# Mutating a nanobody against a bacterial DUF1805 protein

The target is a bacterial DUF1805 domain-containing protein: MAWNLQVQSIESPAGVALGVRIGNPQNPEKATIIVLIGHKGMIVCRNFDIAALEQRGVAAARVQGITSFGEALTAPIESCTAQARQMGVTEGMKGADALARFL

The starting nanobody, numbered sequentially along its chain: QVQLVESGGGLVQAGGSLRLSCAVSGRTDIVNVAGWFRQAPGKEREFVATIDIKYGITLYADSVKGRFTISRDTAKNMVFLQMNSLKIEDTALYYCAVIVGDDAKDFQLPSSYDYWGQGTQVTVSS

Modelled complex:
């Protein structure tokens, strides 16, 4: 089985994010990696370590239970780095709300 | 509560362009997301493009990326789909749809959309 890579430019009037999804060949309905990377910060899936990202100065917001870019935009933020909090990201807000702050 | 009317479909040669319009009326204040889907004969309805109304964040199906552009005019309650570099494979009935409220699961899934238009036919010829 081959690994599946999906890359999409996610555009808005405020800026562009890069969407990356790496599918799991052993569980094709799940992503191993899914991220939405804005100019100022990024939405990450649960396989990312928020404490490590914070230590590197990254604005990041983590979601879980997602399989697509569209689901990432609806999912609630479960945790985020201090840098993301300084930009107004809070736990429980939707991914689209967080991404808008990172564009 | 919300009514959708598509227009702009038609016959076009491969490589050509069309612009679809979707007029949204009724309780437009509760519309959070608009999207375009399409259905070719004998196939399931498939995602084409979506735009969140608040931020204008867009997503596209891989098959249309770089060729199609979704946009909105919030003052006029209009949603558009600009289709460039059309291919024969783009032939389908195109639907506009919206999500109301904030309990949607996935902007790319038809089941997340609450209201649908009647569809407008796009036919691409060689």
């Amino acid at each position: 089985m081959a690994w599946n890579l999906q890359v999409q430019s996610i555009e808005s009037p405020a800026g562009v994010a890069l969407g990356v999804r790496i599918g799991n060949p052993q569980n094709p309905e799940k992503a191993t990696i899914i991220v939405l990377i804005g100019h100022k910060g990024m939405i990450v899936c649960r396989n990312f370590d928020i404490a490590a990202l914070e230590q590197r100065g990254v604005a990041a917001a983590r979601v879980q239970g997602i399989t697509s870019f569209g689901e990432a935009l609806t999912a609630p933020i479960e945790s985020c780095t201090a840098q993301a909090r300084q930009m107004g990201v809070t736990e429980g807000m939707k991914g689209a709300d967080a991404l808008a702050r990172f564009l | 509560q919300v009514q959708l009317v598509e227009s702009g479909g038609g016959l076009v040669q491969a490589g050509g362009s069309l612009r679809l319009s979707c007029a949204v009326s009724g309780r437009t204040d509760i519309v959070n997301v608009a999207g375009w889907f399409r259905q070719a004969p004998g196939k399931e309805r498939e995602f084409v493009a979506t735009i969140d109304i608040k931020y204008g964040i867009t997503l596209y199906a891989d098959s249309v990326k770089g060729r199609f552009t979704i946009s909105r005019d919030t003052a006029k309650n209009m949603v558009f789909l600009q289709m460039n570099s059309l291919k024969i494979e783009d032939t389908a009935l195109y639907y506009c749809a919206v999500i109301v409220g904030d309990d949607a699961k996935d902007f790319q899934l038809p089941s997340s959309y609450d209201y649908w238009g009647q569809g407008t036919q796009v036919t691409v010829s060689s």

All structures and mutation effects here are computed predictions, not measurements.

1. In T58K/Q108M, binder Thr58 (CDR2) starts out hydrogen-bonded to the backbone of target Glu11, and binder Gln108 (CDR3) to that of target Gly70. I'd call this variant a predicted winner, and it becomes the working design. Lys58 keeps the backbone-to-backbone bond, while Met108 rests against target Phe69 and Gly70. The added nonpolar contact may help, though neither mutation is tested alone.

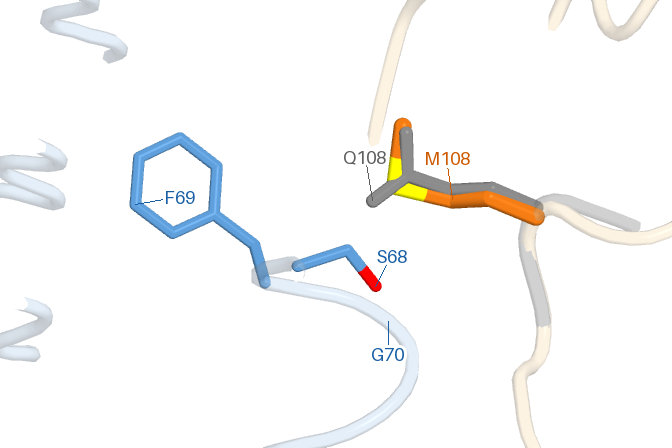
Q108M beside target Ser68, Phe69 and Gly70, with the old side chain gray, the new one orange and the target's residues blue. Throughout, dashed lines are the polar contacts of just the one model drawn; only those that persist from model to model count as bonds in the text.

2. D102N/D106L replaces two CDR3 aspartates. Asp102 bonds through its backbone to target Lys94; Asp106 hydrogen-bonds to target Ser68 and the Glu71 backbone, close to that glutamate's negative charge. The predicted effect on binding is strongly negative. No reliable complex emerges, perhaps because leucine's side chain cannot form hydrogen bonds.

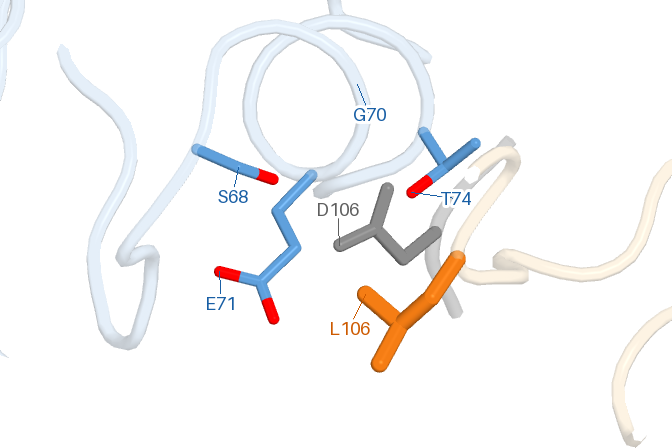
D106L near target Ser68, Gly70 and Glu71.

3. G56S/D106G changes binder Gly56, which grazes target Glu11 through Pro13, and removes the hydrogen-bonding side chain of binder Asp106. This variant is predicted to bind far more weakly than the working design. Its placement is uncertain; glycine might both forfeit bonds and loosen CDR3.

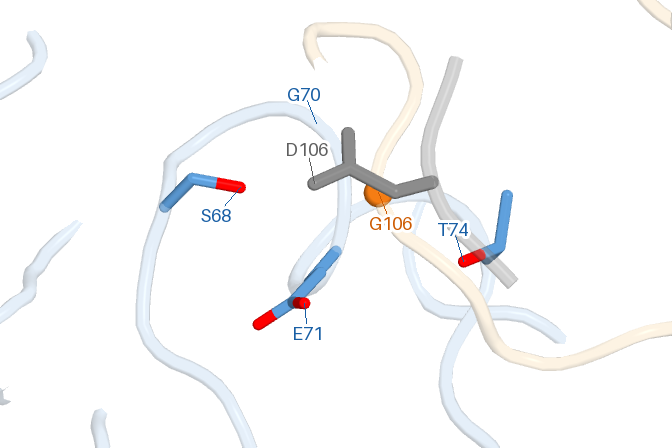
D106G near target Ser68, Gly70 and Glu71.

4. Y55R/D106K alters Asp106 again, along with Tyr55 in CDR2, which lies against target Ala96, Asp97 and Ala100 and hydrogen-bonds to Asp97. I'd call it a heavy predicted loser, with no dependable binding geometry. Placing positive charges near the target's acidic residues apparently cannot replace the original fit.

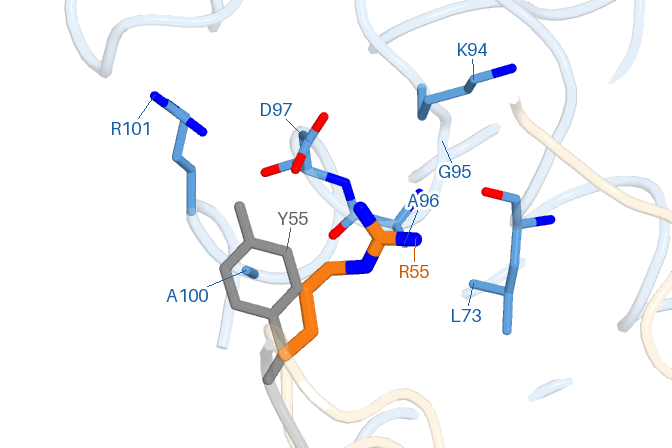
Y55R, overlaid on the earlier pose, near target Ala96, Asp97 and Ala100.

5. A104L/F107W enlarges two CDR3 residues: Ala104 just reaches target Thr74, and Phe107 contacts target Leu73 and Thr74. The computed effect on binding is positive, and both mutations carry forward. Leu104 spreads over target Glu71, Thr74 and Ala75, while Trp107 covers target Gly70 and Leu73. Fuller coverage of this helix plausibly outweighs losses elsewhere, including binder Lys54's salt bridge to target Asp97.

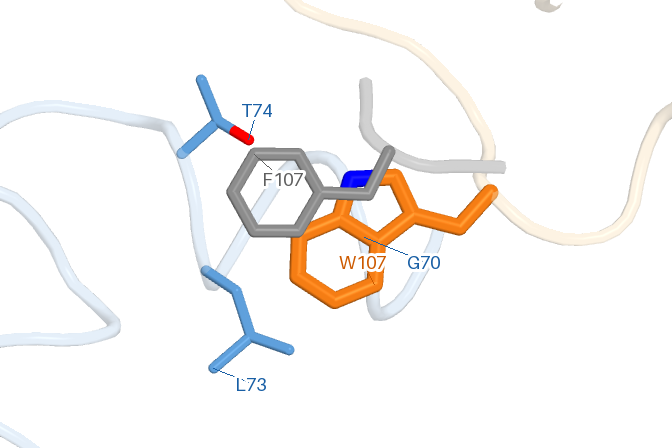
F107W beside target Gly70, Leu73 and Thr74.

6. L59I/W107D changes Leu59, a CDR2 residue resting on Gln8 and Ile10 of a target strand, and the helix-facing Trp107. The variant is modelled as a far weaker binder than the working design. It finds no trustworthy position, and a charge beside nonpolar target Leu73 is a likely liability.

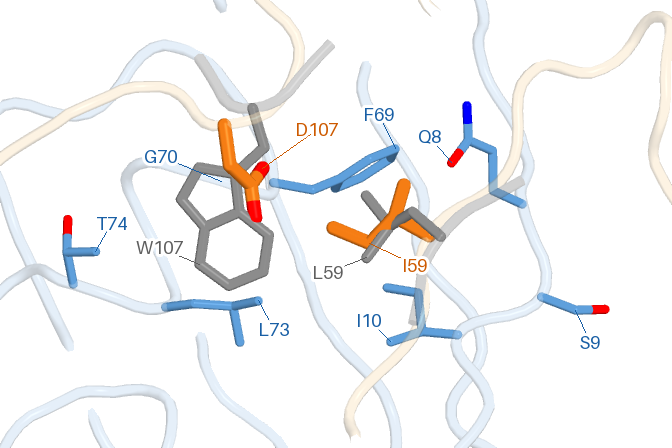
L59I/W107D near target Gln8, Ile10, Gly70 and Leu73.

7. I57F/D103G replaces binder Ile57, which touches target Leu73 and Ala96, and binder Asp103, which skims target Thr74. I'd call it neutral for predicted binding, so the working design stays. Phe57 additionally reaches target Ile10, Ser12, Leu99, Ala100 and Leu103. The contacts do not explain why this extra packing brings no net gain.

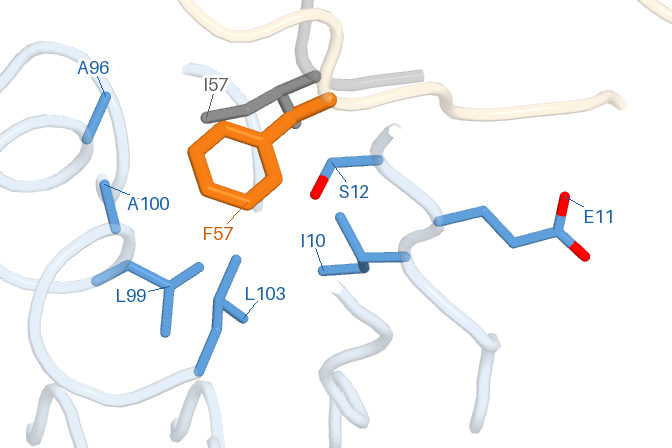
I57F among target Ile10, Ala96, Leu99 and Leu103.

8. L59Y/W107Q revisits binder Leu59 on the target strand and binder Trp107 on the helix. The expected effect on binding is sharply negative, and the complex is poorly defined. Tyrosine may crowd the strand, or glutamine may offer too little nonpolar surface.

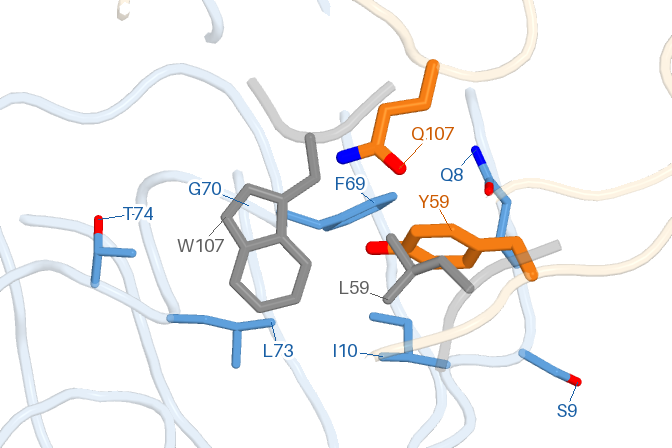
L59Y/W107Q near target Gln8, Ile10, Gly70 and Leu73.

9. Y55H/I57V/K105E changes binder Tyr55 and Ile57, both touching target Ala96, and Lys105 in CDR3, whose backbone bonds to that of target Glu71. This variant is predicted to be a much weaker binder. No convincing arrangement appears; smaller side chains could leave gaps, and the new glutamate could repel target Glu71.

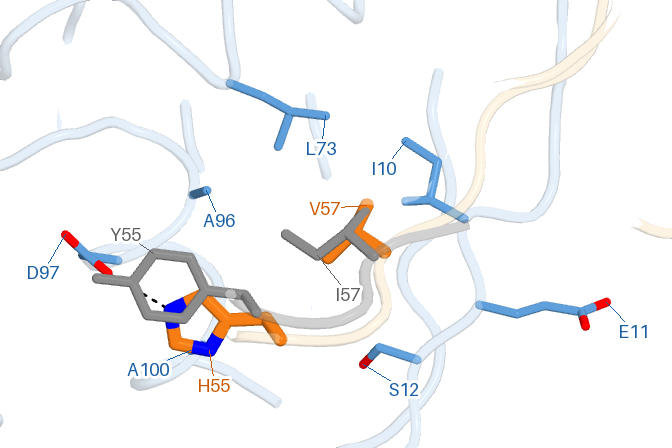
Y55H/I57V near target Leu73, Ala96 and Asp97.

10. K54E/K105R changes binder Lys54, now without a steady target contact, and the backbone-bonded Lys105. I'd call it a predicted loser. Glu54 sits near target Asp97, the Arg105 backbone bonds to target Thr74, and binder Asp102 loses a salt bridge to target Lys94. Repulsion between Glu54 and target Asp97 is a reasonable suspect.

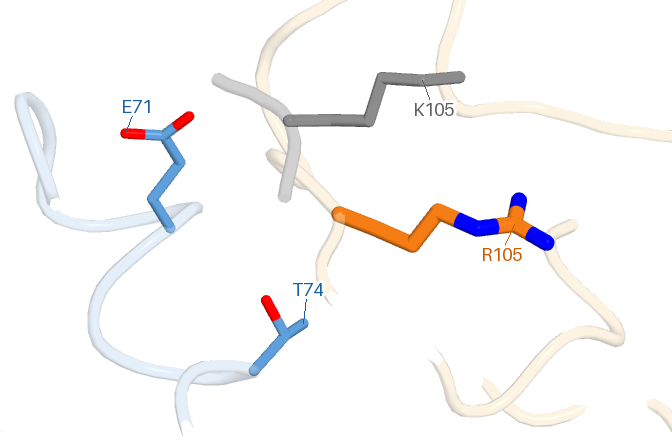
K105R beside target Glu71 and Thr74.

11. L59Y/D102L replaces binder Leu59, against target Gln8 and Ile10, and binder Asp102, salt-bridged to target Lys94. The modelled effect on binding is strongly negative. The contacts cannot be read reliably, but a bulkier ring and a missing charge pair could each contribute.

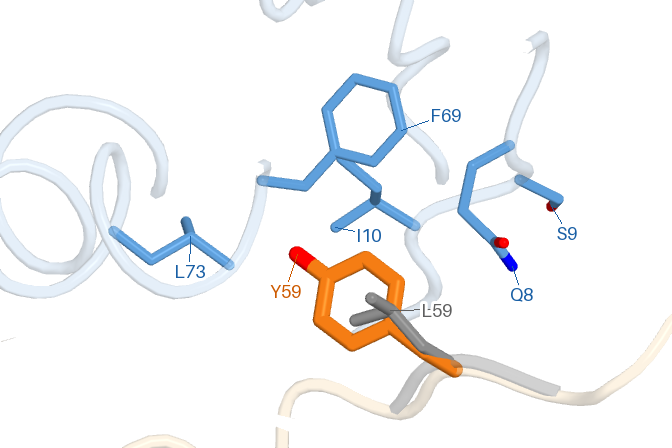
L59Y, overlaid on the earlier pose, near target Gln8, Ile10 and Phe69.

12. I57V/L59P alters the CDR2 residues touching target Leu73 and Ala96, and target Gln8 and Ile10, respectively. The variant is expected to bind far less well than the working design. Its geometry is unresolved; proline may distort the neighboring backbone bond between binder Lys58 and target Glu11.

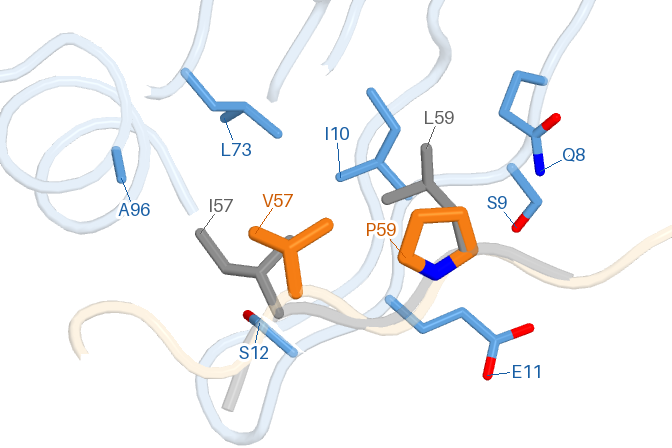
I57V/L59P, overlaid on the earlier pose, near target Gln8, Ile10 and Ala96.

13. G56S/W107R changes binder Gly56, at the fringe of target Pro13, and binder Trp107, over target Gly70 and Leu73. I'd call it a loser for predicted binding. Ser56 now presses against target Pro13, while Arg107 keeps target Leu73 but loses Gly70. Poorer helix coverage may be responsible, since binder Leu104 also leaves target Glu71.

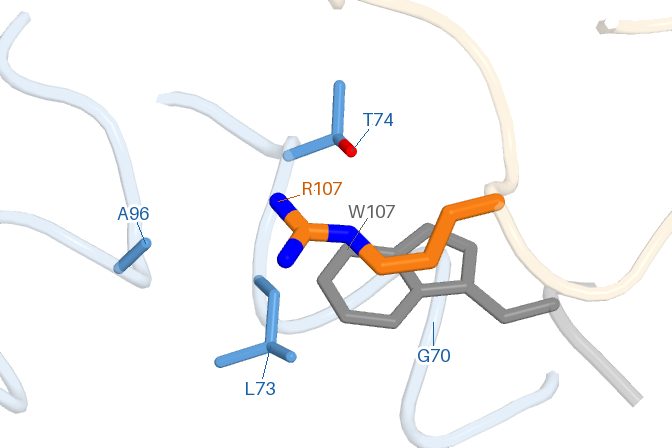
W107R near target Gly70, Leu73 and Thr74.

14. D102Q/M108Q changes the salt-bridging binder Asp102 and reverts Met108, which now only brushes target Gln8. The computed effect on binding is steeply negative. Gln102 hydrogen-bonds to target Lys94, and Gln108 regains its bond to the target Gly70 backbone. A neutral bond may substitute poorly for a charge pair, although CDR2 contacts shift too.

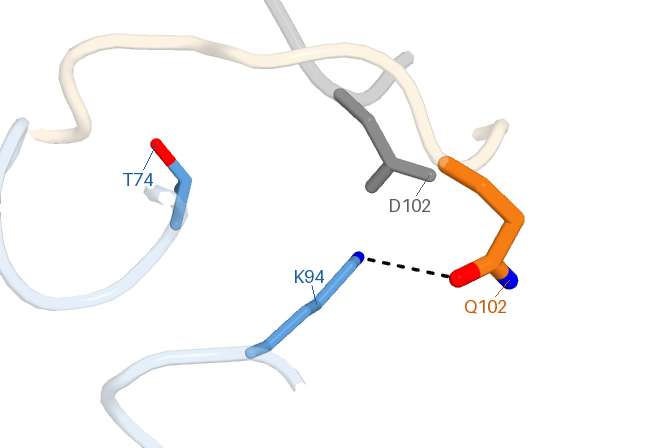
D102Q near target Thr74 and Lys94.

15. K105H/D106Q replaces binder Lys105, backbone-bonded to target Glu71, and binder Asp106, now resting against target Ser68. This variant is predicted to be a far weaker binder. It has no credible placement, possibly because this stretch of CDR3 depends on the short aspartate for its shape.

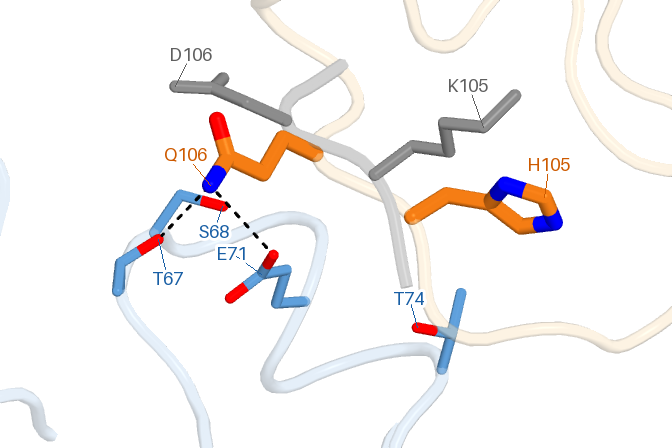
K105H/D106Q near target Ser68, Glu71 and Thr74.

16. K58R/L59T/D102S changes the binder residues that bond to target Glu11, touch target Gln8 and Ile10, and pair with target Lys94, respectively. I'd call it a predicted loser by a wide margin. The structure is uncertain, but arginine can still make a backbone bond, so the other two mutations seem likelier causes.

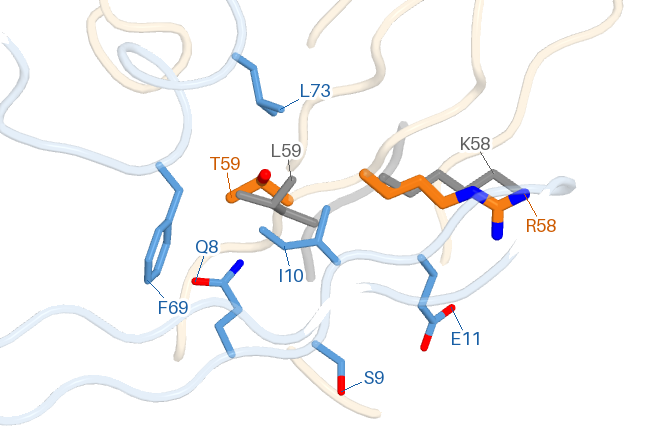
K58R/L59T near target Gln8, Ile10 and Glu11.

17. L104R/L109A replaces binder Leu104, lying across target Glu71, Thr74 and Ala75, and binder Leu109, which has no consistent target contact. The predicted effect on binding is negative. Arg104 keeps that packing and adds hydrogen bonds to the backbones of target Gln64 and Gly65, while Ala109 stays out of contact. These contacts do not explain the decline.

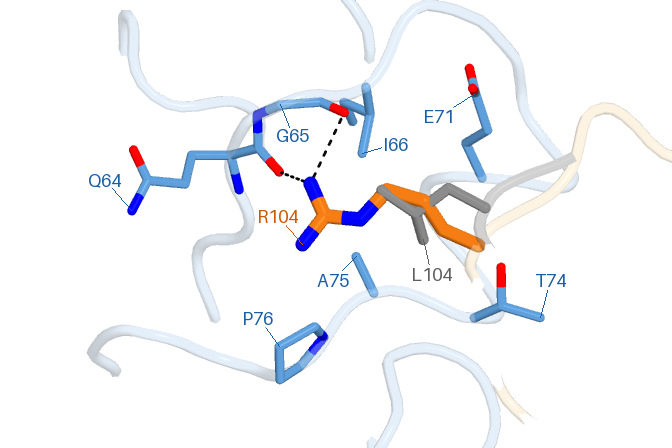
L104R near target Gln64, Gly65, Glu71 and Ala75.

18. I57N/L104Q puts amides in place of binder Ile57, on target Leu73 and Ala96, and binder Leu104, around target Thr74. The variant is modelled as a much weaker binder than the working design. No clear binding mode remains, suggesting that at least one site needs a nonpolar side chain.

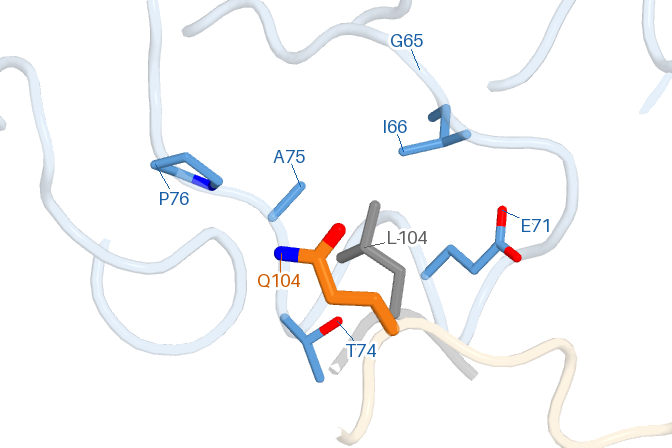
L104Q near target Glu71, Thr74 and Ala75.

19. N32Q/D52H/K105R changes Asn32 (CDR1) and Asp52 (CDR2), neither steadily touching the target, and Lys105, backbone-bonded to target Glu71. I'd call it a predicted winner, and all three mutations are kept. Gln32 remains out of contact, His52 grazes target Thr74, Arg105 retains the backbone bond, and binder Ile57 gains target Ser12. These small shifts leave the cause unclear.

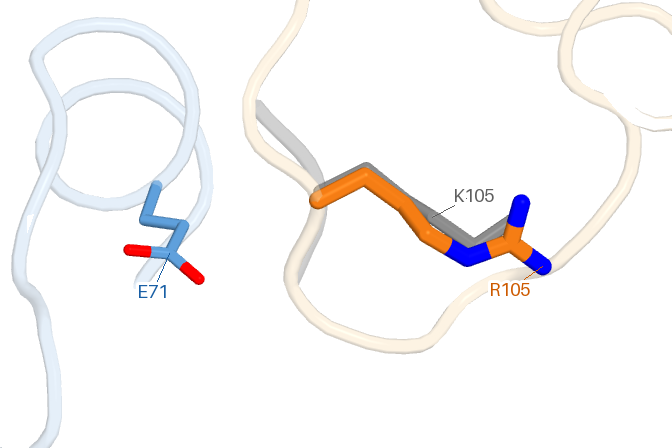
K105R beside target Glu71.

The best design is variant 19, carrying N32Q/D52H/T58K/A104L/K105R/F107W/Q108M. Its interface is confidently modelled, and it is predicted to bind far better than the starting nanobody.

Its sequence: QVQLVESGGGLVQAGGSLRLSCAVSGRTDIVQVAGWFRQAPGKEREFVATIHIKYGIKLYADSVKGRFTISRDTAKNMVFLQMNSLKIEDTALYYCAVIVGDDLRDWMLPSSYDYWGQGTQVTVSS

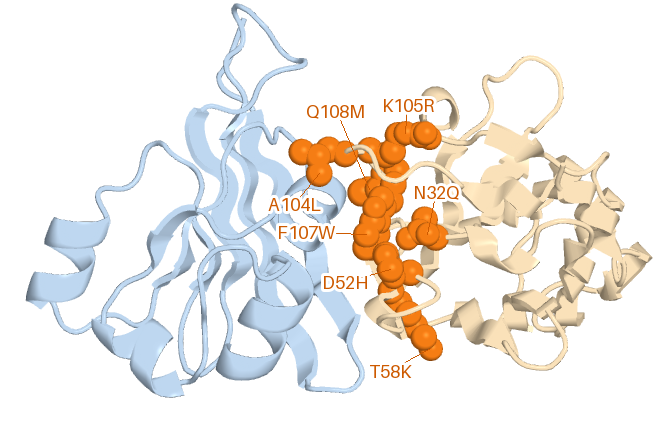
The whole final complex, with the target pale blue, the binder pale orange and the side chains that differ from the start as orange spheres.

The predictions favor a binder that engages this target through both CDR2 and CDR3. Along the target strand, binder Lys58 and framework Tyr60 make backbone hydrogen bonds to target Glu11 and Gln8. Between them, leucine is the favored residue at 59. Binder Tyr55 supplies a ring and a hydrogen bond at target Ala96 and Asp97, and position 57 suits a sizeable hydrophobic residue, isoleucine or phenylalanine.

In CDR3, the predictions favor large nonpolar side chains, Leu104 and Trp107, over the target helix from Gly70 to Thr74, with the backbone of binder residue 105 bonded to target Glu71. They also favor keeping binder Asp102 and Asp106, although Asp102 is not among the final design's main contacts.

Every variant that replaces binder Leu59, Asp102 or Asp106 falls sharply, always alongside other mutations, so individual blame remains an inference. With that same caution, avoid polar or charged replacements at binder positions 57, 104 and 107, and a negative charge facing target Asp97. Extra contacts alone do not guarantee better predicted binding.